Client: The target is a DUF5605 domain-containing protein from Actinomycetes, possibly just one domain of it: MPDGRIDPLPSDWDAPWGGSGGVQLVYFGFNRPRFRTIVRDPADEWIVDVVDTWGMTVTRVPGVFSGSFRVELPARQFMAIRLTKVLS

The starting nanobody, with both chains numbered sequentially, is: QVQLQESGGGLVQAGGSLRLSCAASGTIASFNTVGWYRQAPGKERELVAGIFPGSEINYADSVKSRFTISRDNAKNTVYLQMNSLKPEDTAVYYCAALRLGRDADTYWGQGTQVTVSS

Computed backbone of the complex, before any changes:
Amino acid sequence: MPDGRIDPLPSDWDAPWGGSGGVQLVYFGFNRPRFRTIVRDPADEWIVDVVDTWGMTVTRVPGVFSGSFRVELPARQFMAIRLTKVLS
Amino acid sequence: QVQLQESGGGLVQAGGSLRLSCAASGTIASFNTVGWYRQAPGKERELVAGIFPGSEINYADSVKSRFTISRDNAKNTVYLQMNSLKPEDTAVYYCAALRLGRDADTYWGQGTQVTVSS
């Protein structure tokens, strides 16, 4: 969505995910997660970025991910994960 | 490509005020986070004030109640009103923005010097 607002996705269980145009985001706010296990349709492939909104950094997790996968996080507040669908 | 341009820095006596402006060449409302960061010589860059997702505003503890961040989406500009300035506020102040689309994720201005004399 061009307005920056992202509607929650039904597969999210403890934090709102939103998405538009093959990009999905979750923002953890004040929580300090050590990891998140993400489950998506195994037919889809994703590029994963770990975002530190406080420090203003985006770190690409190496590889392409599908199905069930774990994203490690640094146990800090104001983190986000960006999933970018690999288009075919 | 988004460009950020700071203005309003300078030399001011302790107790004085300055207003920093950050003009963006793109649509400022499209950013997930916009904010002001500062770096004093020999120190790491630190957040001063930011507008975070959900329009949540957060400040560094050292500037709470003295500094106010605001955004004017019609002018594509982010402001930092700095009151009751202290010598410890002396630093280069940077405007920064984060947009989490497929293209470029972070944007930084070149910085503006703020010097607070006693």
């Amino acid at each position: 969505m061009p307005d920056g607002r992202i509607d929650p996705l039904p597969s999210d269980w403890d934090a709102p995910w939103g998405g538009s145009g093959g990009v999905q985001l979750v923002y953890f706010g004040f929580n300090r997660p050590r990891f998140r296990t993400i489950v998506r349709d195994p037919a889809d492939e994703w590029i994963v970025d770990v975002v530190d909104t406080w420090g203003m950094t985006v770190t690409r997790v190496p590889g392409v991910f599908s199905g069930s996968f774990r994203v490690e996080l640094p146990a800090r507040q104001f983190m986000a994960i960006r999933l970018t669908k690999v288009l075919s | 490509q988004v460009q950020l341009q700071e203005s309003g820095g300078g030399l001011v006596q302790a107790g004085g005020s300055l207003r920093l402006s950050c003009a963006a060449s793109g649509t400022i409302a499209s950013f997930n986070t916009v904010g002001w960061y500062r770096q004093a010589p020999g120190k790491e860059r630190e957040l001063v004030a930011g507008i975070f997702p959900g329009s949540e505003i957060n400040y560094a503890d050292s500037v709470k109640s003295r500094f106010t961040i605001s955004r004017d989406n019609a002018k594509n500009t982010v402001y930092l009103q700095m009151n009751s300035l202290k010598p410890e506020d002396t630093a280069v102040y940077y405007c920064a923005a984060l947009r989490l689309g497929r293209d470029a994720d972070t944007y930084w201005g070149q910085g503006t010097q703020v010097t607070v004399s006693s």

Consultant: All the structures and binding effects we discuss are computed, and none is measured.

Client: Start with A96L+R99K, in CDR3. Ala96 rests against the target's Met56, while Arg99 has no lasting contact.

Consultant: This pair is predicted to diminish binding. No reliable complex emerges. Leucine may crowd Met56, though its effect can't be separated from the lysine's.

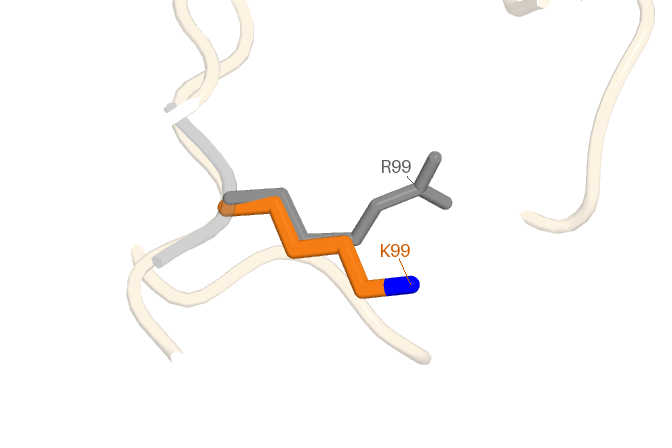
R99K, overlaid on the earlier pose, has no target residue nearby; close-ups show old side chains gray, new ones orange and target residues blue. These views use one predicted model apiece and draw its polar contacts as dashes; some don't hold up in repeat predictions, and the text doesn't count them.

Client: What about T33S? Thr33, in CDR1, also lies against the target's Met56.

Consultant: It is predicted to be tolerated, with no gain. Serine only grazes the target's Thr53 and Met56, while the binder's Pro53 picks up Thr53. Threonine's methyl seems dispensable, and the baseline stays.

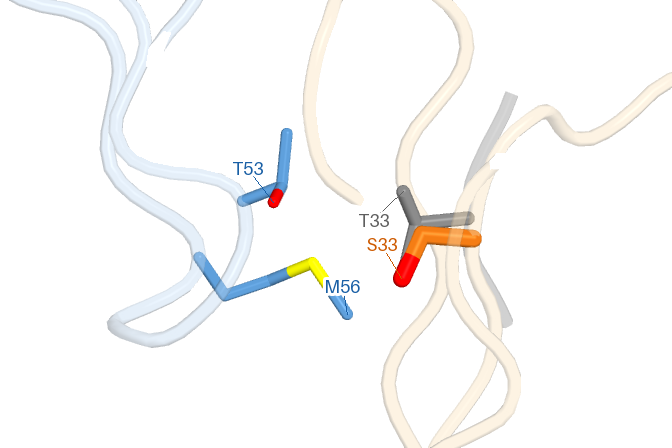
T33S beside the target's Thr53 and Met56.

Client: And R99L+L100R? Arg99 makes no steady contact, but Leu100 sits among the target's Leu25, Val51 and Arg82.

Consultant: That mutant is less likely to bind, by the model. Its placement is uncertain. Putting a positive charge between hydrophobic residues and another arginine is a plausible cause, but neither mutation is isolated.

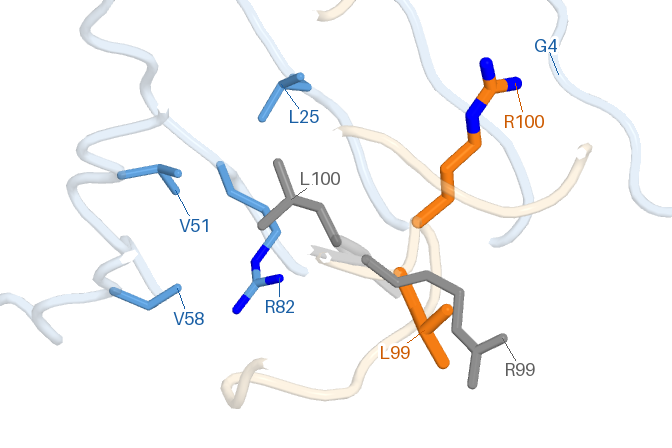
R99L+L100R with the target's Gly4, Leu25, Val51, Val58 and Arg82.

Client: Next is A97I. Ala97 just brushes the target's Met56.

Consultant: The mutation is predicted to be damaging. The nanobody has no dependable position on the target. A bulky, branched side chain may disturb the base of CDR3.

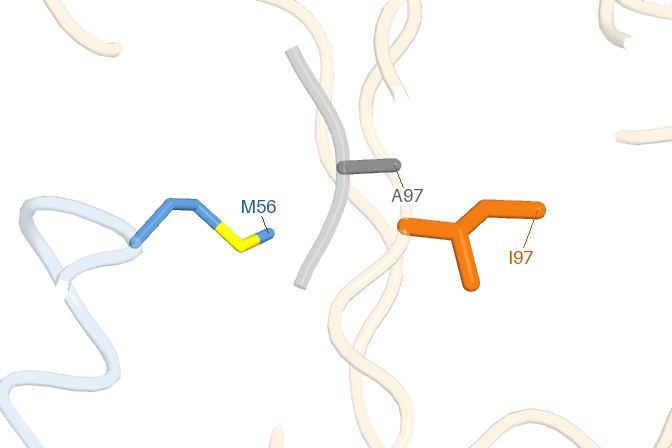
A97I near the target's Met56.

Client: How about N58H, in CDR2? Asn58 lightly touches the target's Phe30, Trp54 and Phe78.

Consultant: Predicted binding is about the same. Histidine settles against those aromatic rings and the nanobody shifts, but the closer contact brings no net benefit.

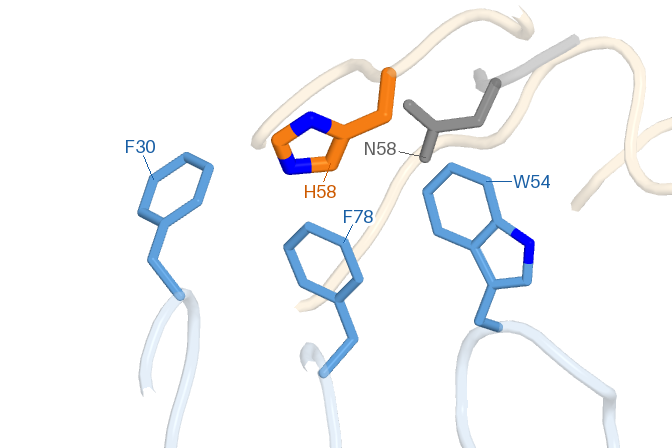
N58H with the target's Phe30, Trp54 and Phe78.

Client: And N58V, replacing that same loosely held asparagine?

Consultant: It is predicted to be neutral too. Valine leans on the target's Trp54. The position appears to accept varied chemistry, and we keep asparagine.

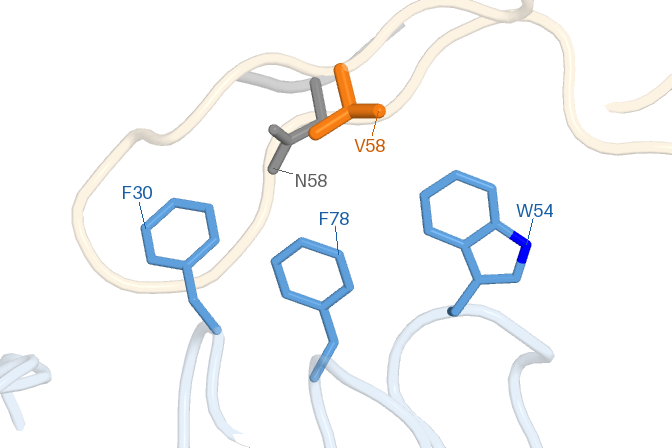
N58V facing the target's Phe30, Trp54 and Phe78.

Client: Consider F52P+D105G. Phe52 lies against the target's Thr53 and Trp54. Asp105 touches its Val58 and forms a salt bridge with its Arg82.

Consultant: Together they are predicted to weaken binding. The model can't place this mutant convincingly. It gives up both an aromatic contact and a charge pair, and either loss could matter.

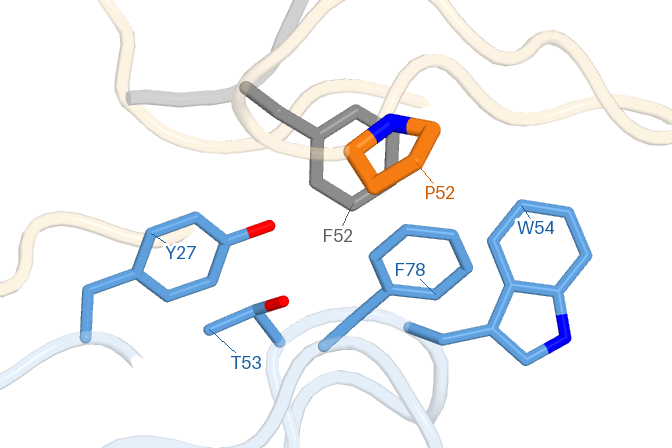
F52P with the target's Tyr27, Thr53, Trp54 and Phe78.

Client: What of P53Y+A97L+R102Q? Pro53 meets the target's Tyr27, and Ala97 brushes its Met56. Arg102 skims its Gly21 to Val23, Thr84 and Lys85.

Consultant: By the model, binding is less likely. There is no trustworthy geometry to inspect. Enlarging Ala97 is a suspect, given A97I, but the other mutations may contribute.

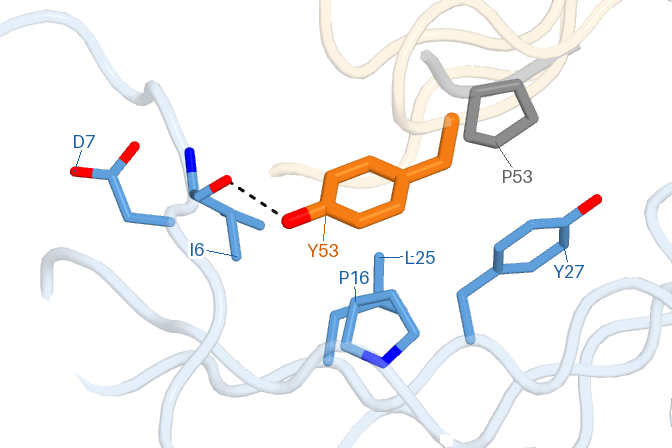
P53Y with the target's Ile6, Asp7, Pro16, Leu25 and Tyr27.

Client: Now L98M. Leu98, in CDR3, contacts the target's Thr53 and Met56.

Consultant: This one is predicted to boost binding. Methionine keeps the target's Met56 and trades Thr53 for Val51 and Thr57. Its longer, flexible, unbranched chain probably follows that surface better. L98M joins the baseline.

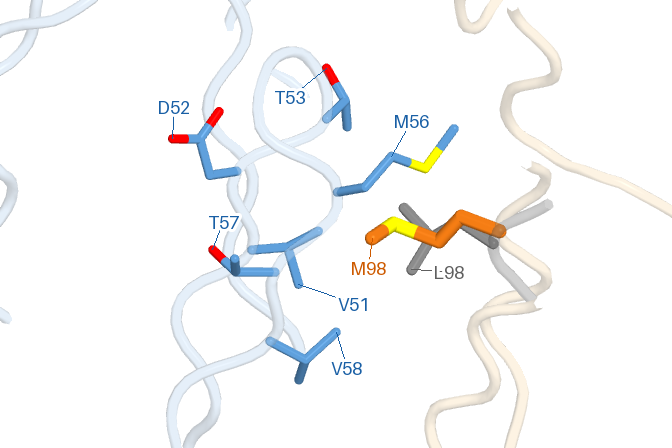
L98M among the target's Val51, Asp52, Thr53, Met56, Thr57 and Val58.

Client: From there, V34Q+G101W? Val34 grazes the target's Met56, and the backbone of Gly101 hydrogen-bonds to its Arg82.

Consultant: The prediction is weaker binding. No clear binding mode appears. Tryptophan may be too large for this loop position, or glutamine may upset the nanobody's core, where residue 34 usually points.

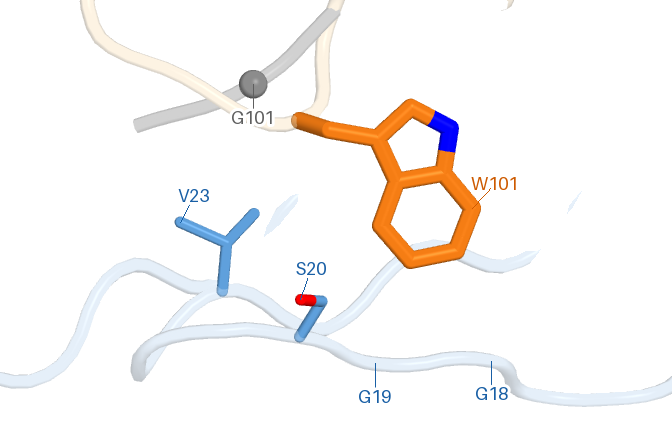
G101W with the target's Gly18, Gly19, Ser20 and Val23.

Client: What does L100I do alone? Leu100 now rests on the target's Leu25 and Val51.

Consultant: It is predicted to diminish binding. Isoleucine keeps those contacts and makes a backbone-to-backbone hydrogen bond with the target's Ile6, while the binder's Arg102 loses the target's Thr84. These contacts don't clearly explain the drop.

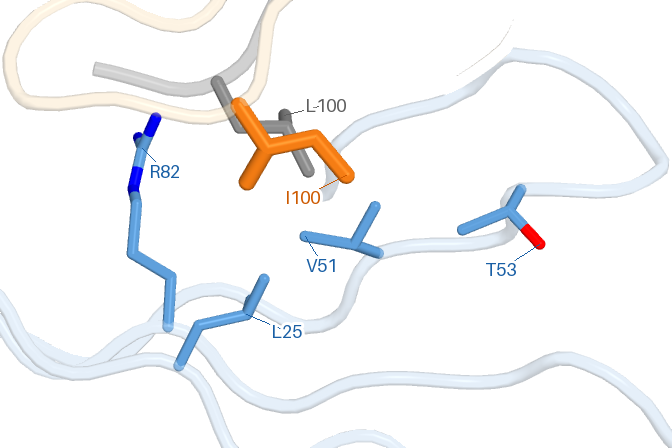
L100I with the target's Leu25, Val51, Thr53 and Arg82, the old binder overlaid on the new pose.

Client: Then T33F+F52N? Thr33 touches the target's Met56, and Phe52 its Thr53 and Trp54.

Consultant: That combination is predicted to be damaging. How it would sit is unresolved. Phenylalanine may overfill position 33, while asparagine offers the target's Trp54 much less nonpolar surface.

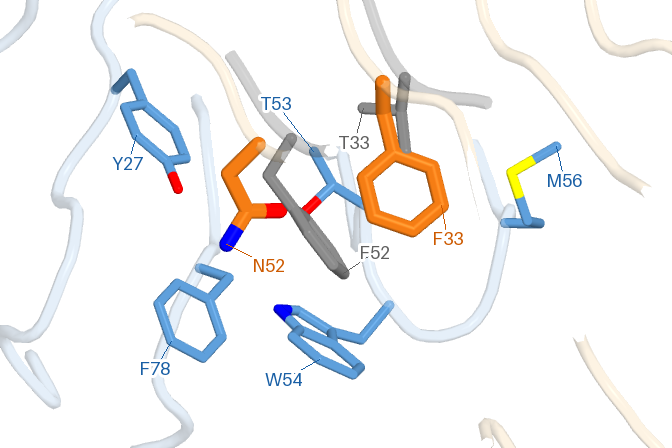
T33F+F52N with the target's Tyr27, Thr53, Trp54, Met56 and Phe78.

Client: And T33S+G101P? Again, Thr33 meets the target's Met56, and Gly101 bonds through its backbone to the target's Arg82.

Consultant: This mutant is far less likely to bind, by the model. It finds no credible fit. Since T33S was tolerated on the starting design, suspicion falls on proline, which restricts the backbone and could distort the loop.

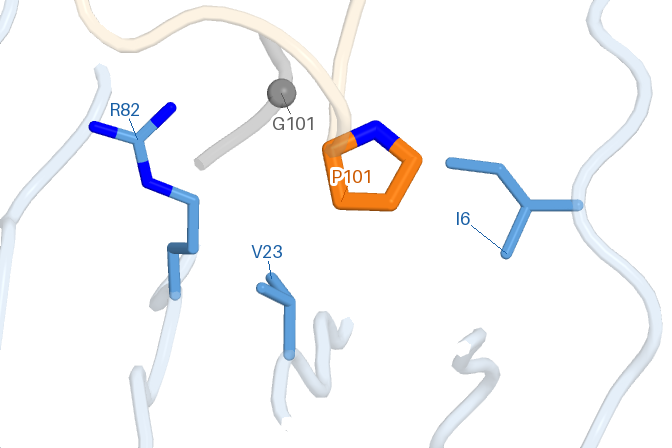
G101P near the target's Ile6, Val23 and Arg82.

Client: Take E56L+L100M+R102M. Glu56 touches the target's Phe30, and Leu100 its Leu25 and Val51. Arg102 hydrogen-bonds to the target's Gly21 backbone and lies along Val23 and Thr84.

Consultant: These are predicted to weaken binding. The arrangement of the complex is doubtful. Methionine can't reproduce arginine's hydrogen bond, but no single mutation can be blamed.

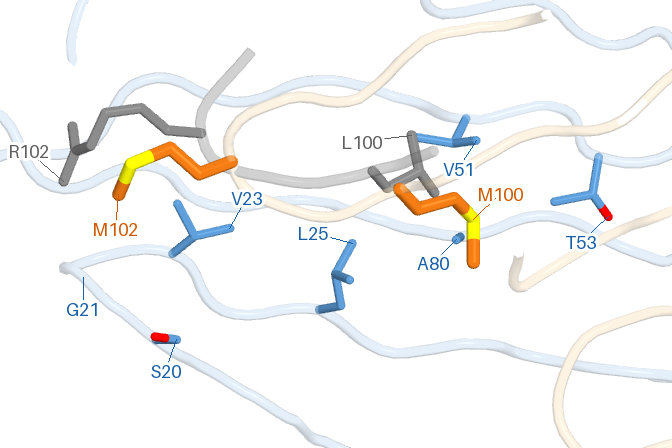
L100M and R102M with the target's Ser20, Gly21, Val23, Leu25, Val51, Thr53 and Ala80.

Client: How about G101A+R102Y+T106V? Gly101 and Arg102 hydrogen-bond to the target's Arg82 and Gly21, respectively, and Thr106 grazes its Met56.

Consultant: The set is predicted to be tolerated, without improving on the baseline. Both hydrogen bonds go, leaving alanine and tyrosine with only glancing contacts, and Met98 loses the target's Thr57. However, Val106 presses on the target's Met56, and Asn58 on its Trp54. The new packing may offset the losses, so neither bond looks indispensable.

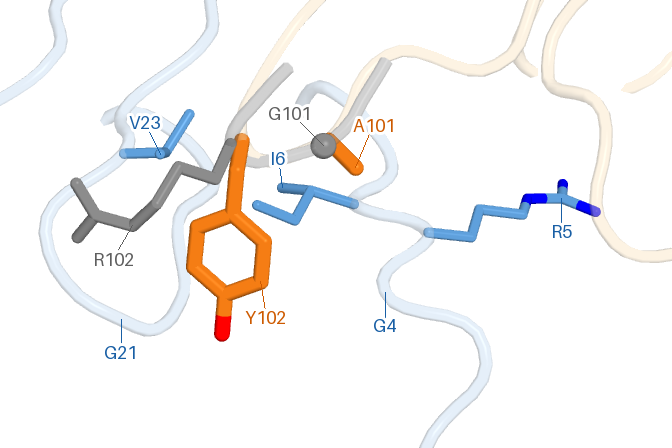
G101A and R102Y with the target's Gly4, Arg5, Ile6, Gly21 and Val23, the old binder overlaid on the new pose.

Client: What about P53I+T106I? Pro53 lies against the target's Tyr27, and Thr106 is only just in reach of its Met56.

Consultant: The pair is predicted to be advantageous. Ile53 keeps the target's Tyr27 and adds Pro8. Ile106 covers the target's Met56 and Thr57, while the binder's Met98 lets go of Thr57. Both plausibly bury more nonpolar surface, though their shares are unknown. Both enter the baseline.

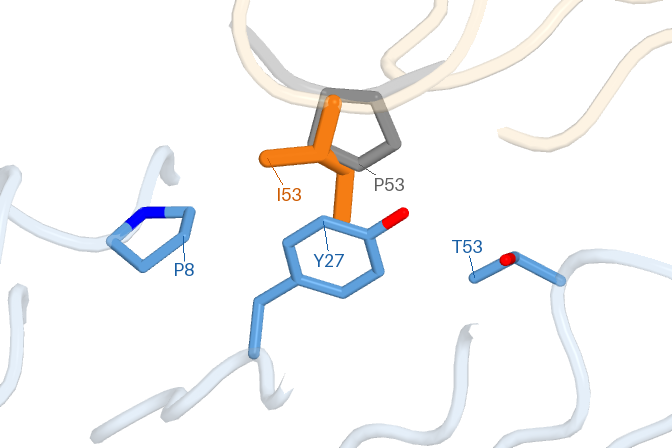
P53I with the target's Pro8, Tyr27 and Thr53, the old binder overlaid on the new pose.

Client: Next, G54F+L100I+A104L. Gly54 has no steady contact, and Ala104 touches the target's Val58. Leu100 meets its Leu25 and Val51, and in this baseline has the backbone bond to its Ile6.

Consultant: This mutant is predicted to strengthen binding. Phe54 nestles against the target's Pro8, Pro10, Pro16 and Tyr27, whose rings suit an aromatic partner. Leu104 spans the target's Val58 and Arg82, and Ile100 keeps Ile6 and Leu25 but loses Val51. The backbone of the binder's Arg102 gains a hydrogen bond to Arg82, while Phe52 loses the target's Phe78.

L100I alone was unfavorable on an earlier baseline, so the gain more plausibly comes from the other mutations, though none is isolated here. All three are carried forward.

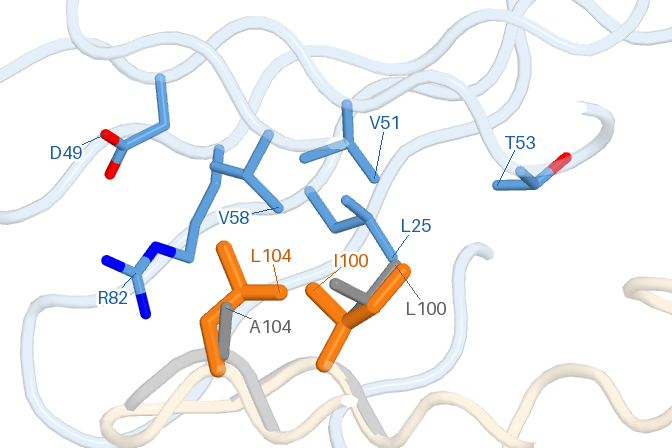
L100I and A104L with the target's Leu25, Asp49, Val51, Thr53, Val58 and Arg82.

Client: And S30H+N58M+L104W? Ser30 contacts the target's Asp3, Asn58 its Phe78, and Leu104 its Val58 and Arg82.

Consultant: Predicted binding hardly changes. On the target, Met58 adds Phe30, Trp104 keeps only Val58, and His30 merely skims Arg5. The binder's Phe52, Ile53 and Glu56 gain contacts, while its Arg99 loses the target's Arg5. Gains and losses seem to cancel, and the baseline stands.

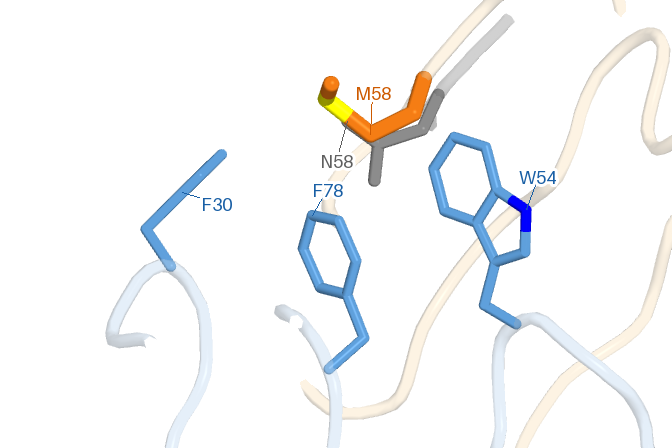
N58M with the target's Phe30, Trp54 and Phe78.

Client: What about T33M+R102E+I106Y? Thr33 touches the target's Met56, and Ile106 its Met56 and Thr57. Arg102 lies on its Val23 and hydrogen-bonds to Gly21 and Arg82.

Consultant: These are predicted to diminish binding sharply. The model offers no believable complex. Larger residues may crowd Met56 from both positions, and glutamate reverses the charge at 102, but the causes can't be separated.

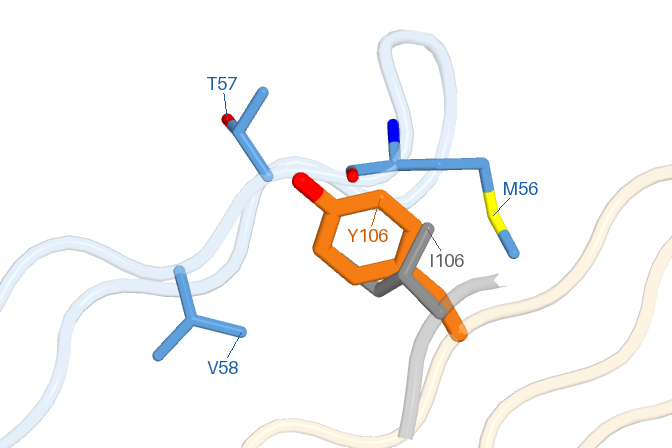
I106Y beside the target's Met56, Thr57 and Val58.

Client: Which design is best overall?

Consultant: The one carrying P53I+G54F+L98M+L100I+A104L+T106I. It is far more likely to bind than the start, by the model, although the predicted interface is only moderately certain.

Its sequence is: QVQLQESGGGLVQAGGSLRLSCAASGTIASFNTVGWYRQAPGKERELVAGIFIFSEINYADSVKSRFTISRDNAKNTVYLQMNSLKPEDTAVYYCAAMRIGRDLDIYWGQGTQVTVSS

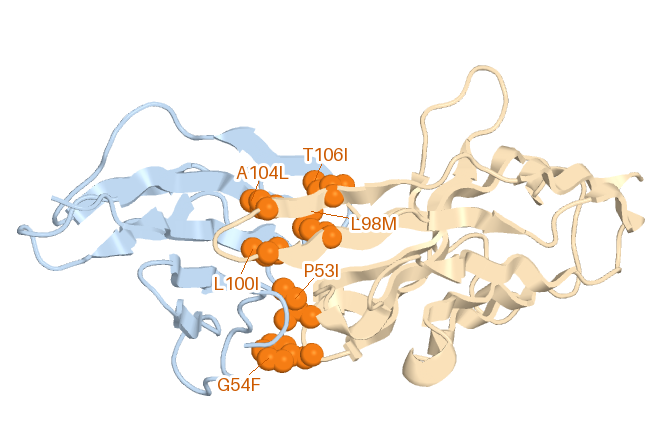
The final complex, with the target pale blue, the binder pale orange and side chains that differ from the start as orange spheres.

Client: So what does this target want from a binder?

Consultant: The predictions favor well-fitted hydrophobic side chains. The target's Met56 is the hub, surrounded by the binder's Thr33, Tyr37, Ala96, Met98, Ile106 and Trp108. Flexible methionine at 98 is the only gain traced to a single mutation. Next door, the target's Trp54 takes packing from Leu47 and Phe52 and a backbone hydrogen bond from Tyr37.

They also favor isoleucine at 53 and phenylalanine at 54 against the target's prolines and Tyr27, leucine or isoleucine at 100 against its Leu25, and leucine at 104 against its Val58 and Arg82, though the gains came in combinations. Hydrogen bonds, many through the backbone, tie CDR1 and CDR3 to the target's Arg5 to Asp7, Gly21 and Arg82. Binder position 58 is permissive.

The predictions argue against bulk at 97 and proline at 101. With less certainty, because other mutations came along, they discourage large residues at 33, 96 and 101, a positive charge at 100, a negative one at 102, tyrosine at 106, and losing the ring of Phe52.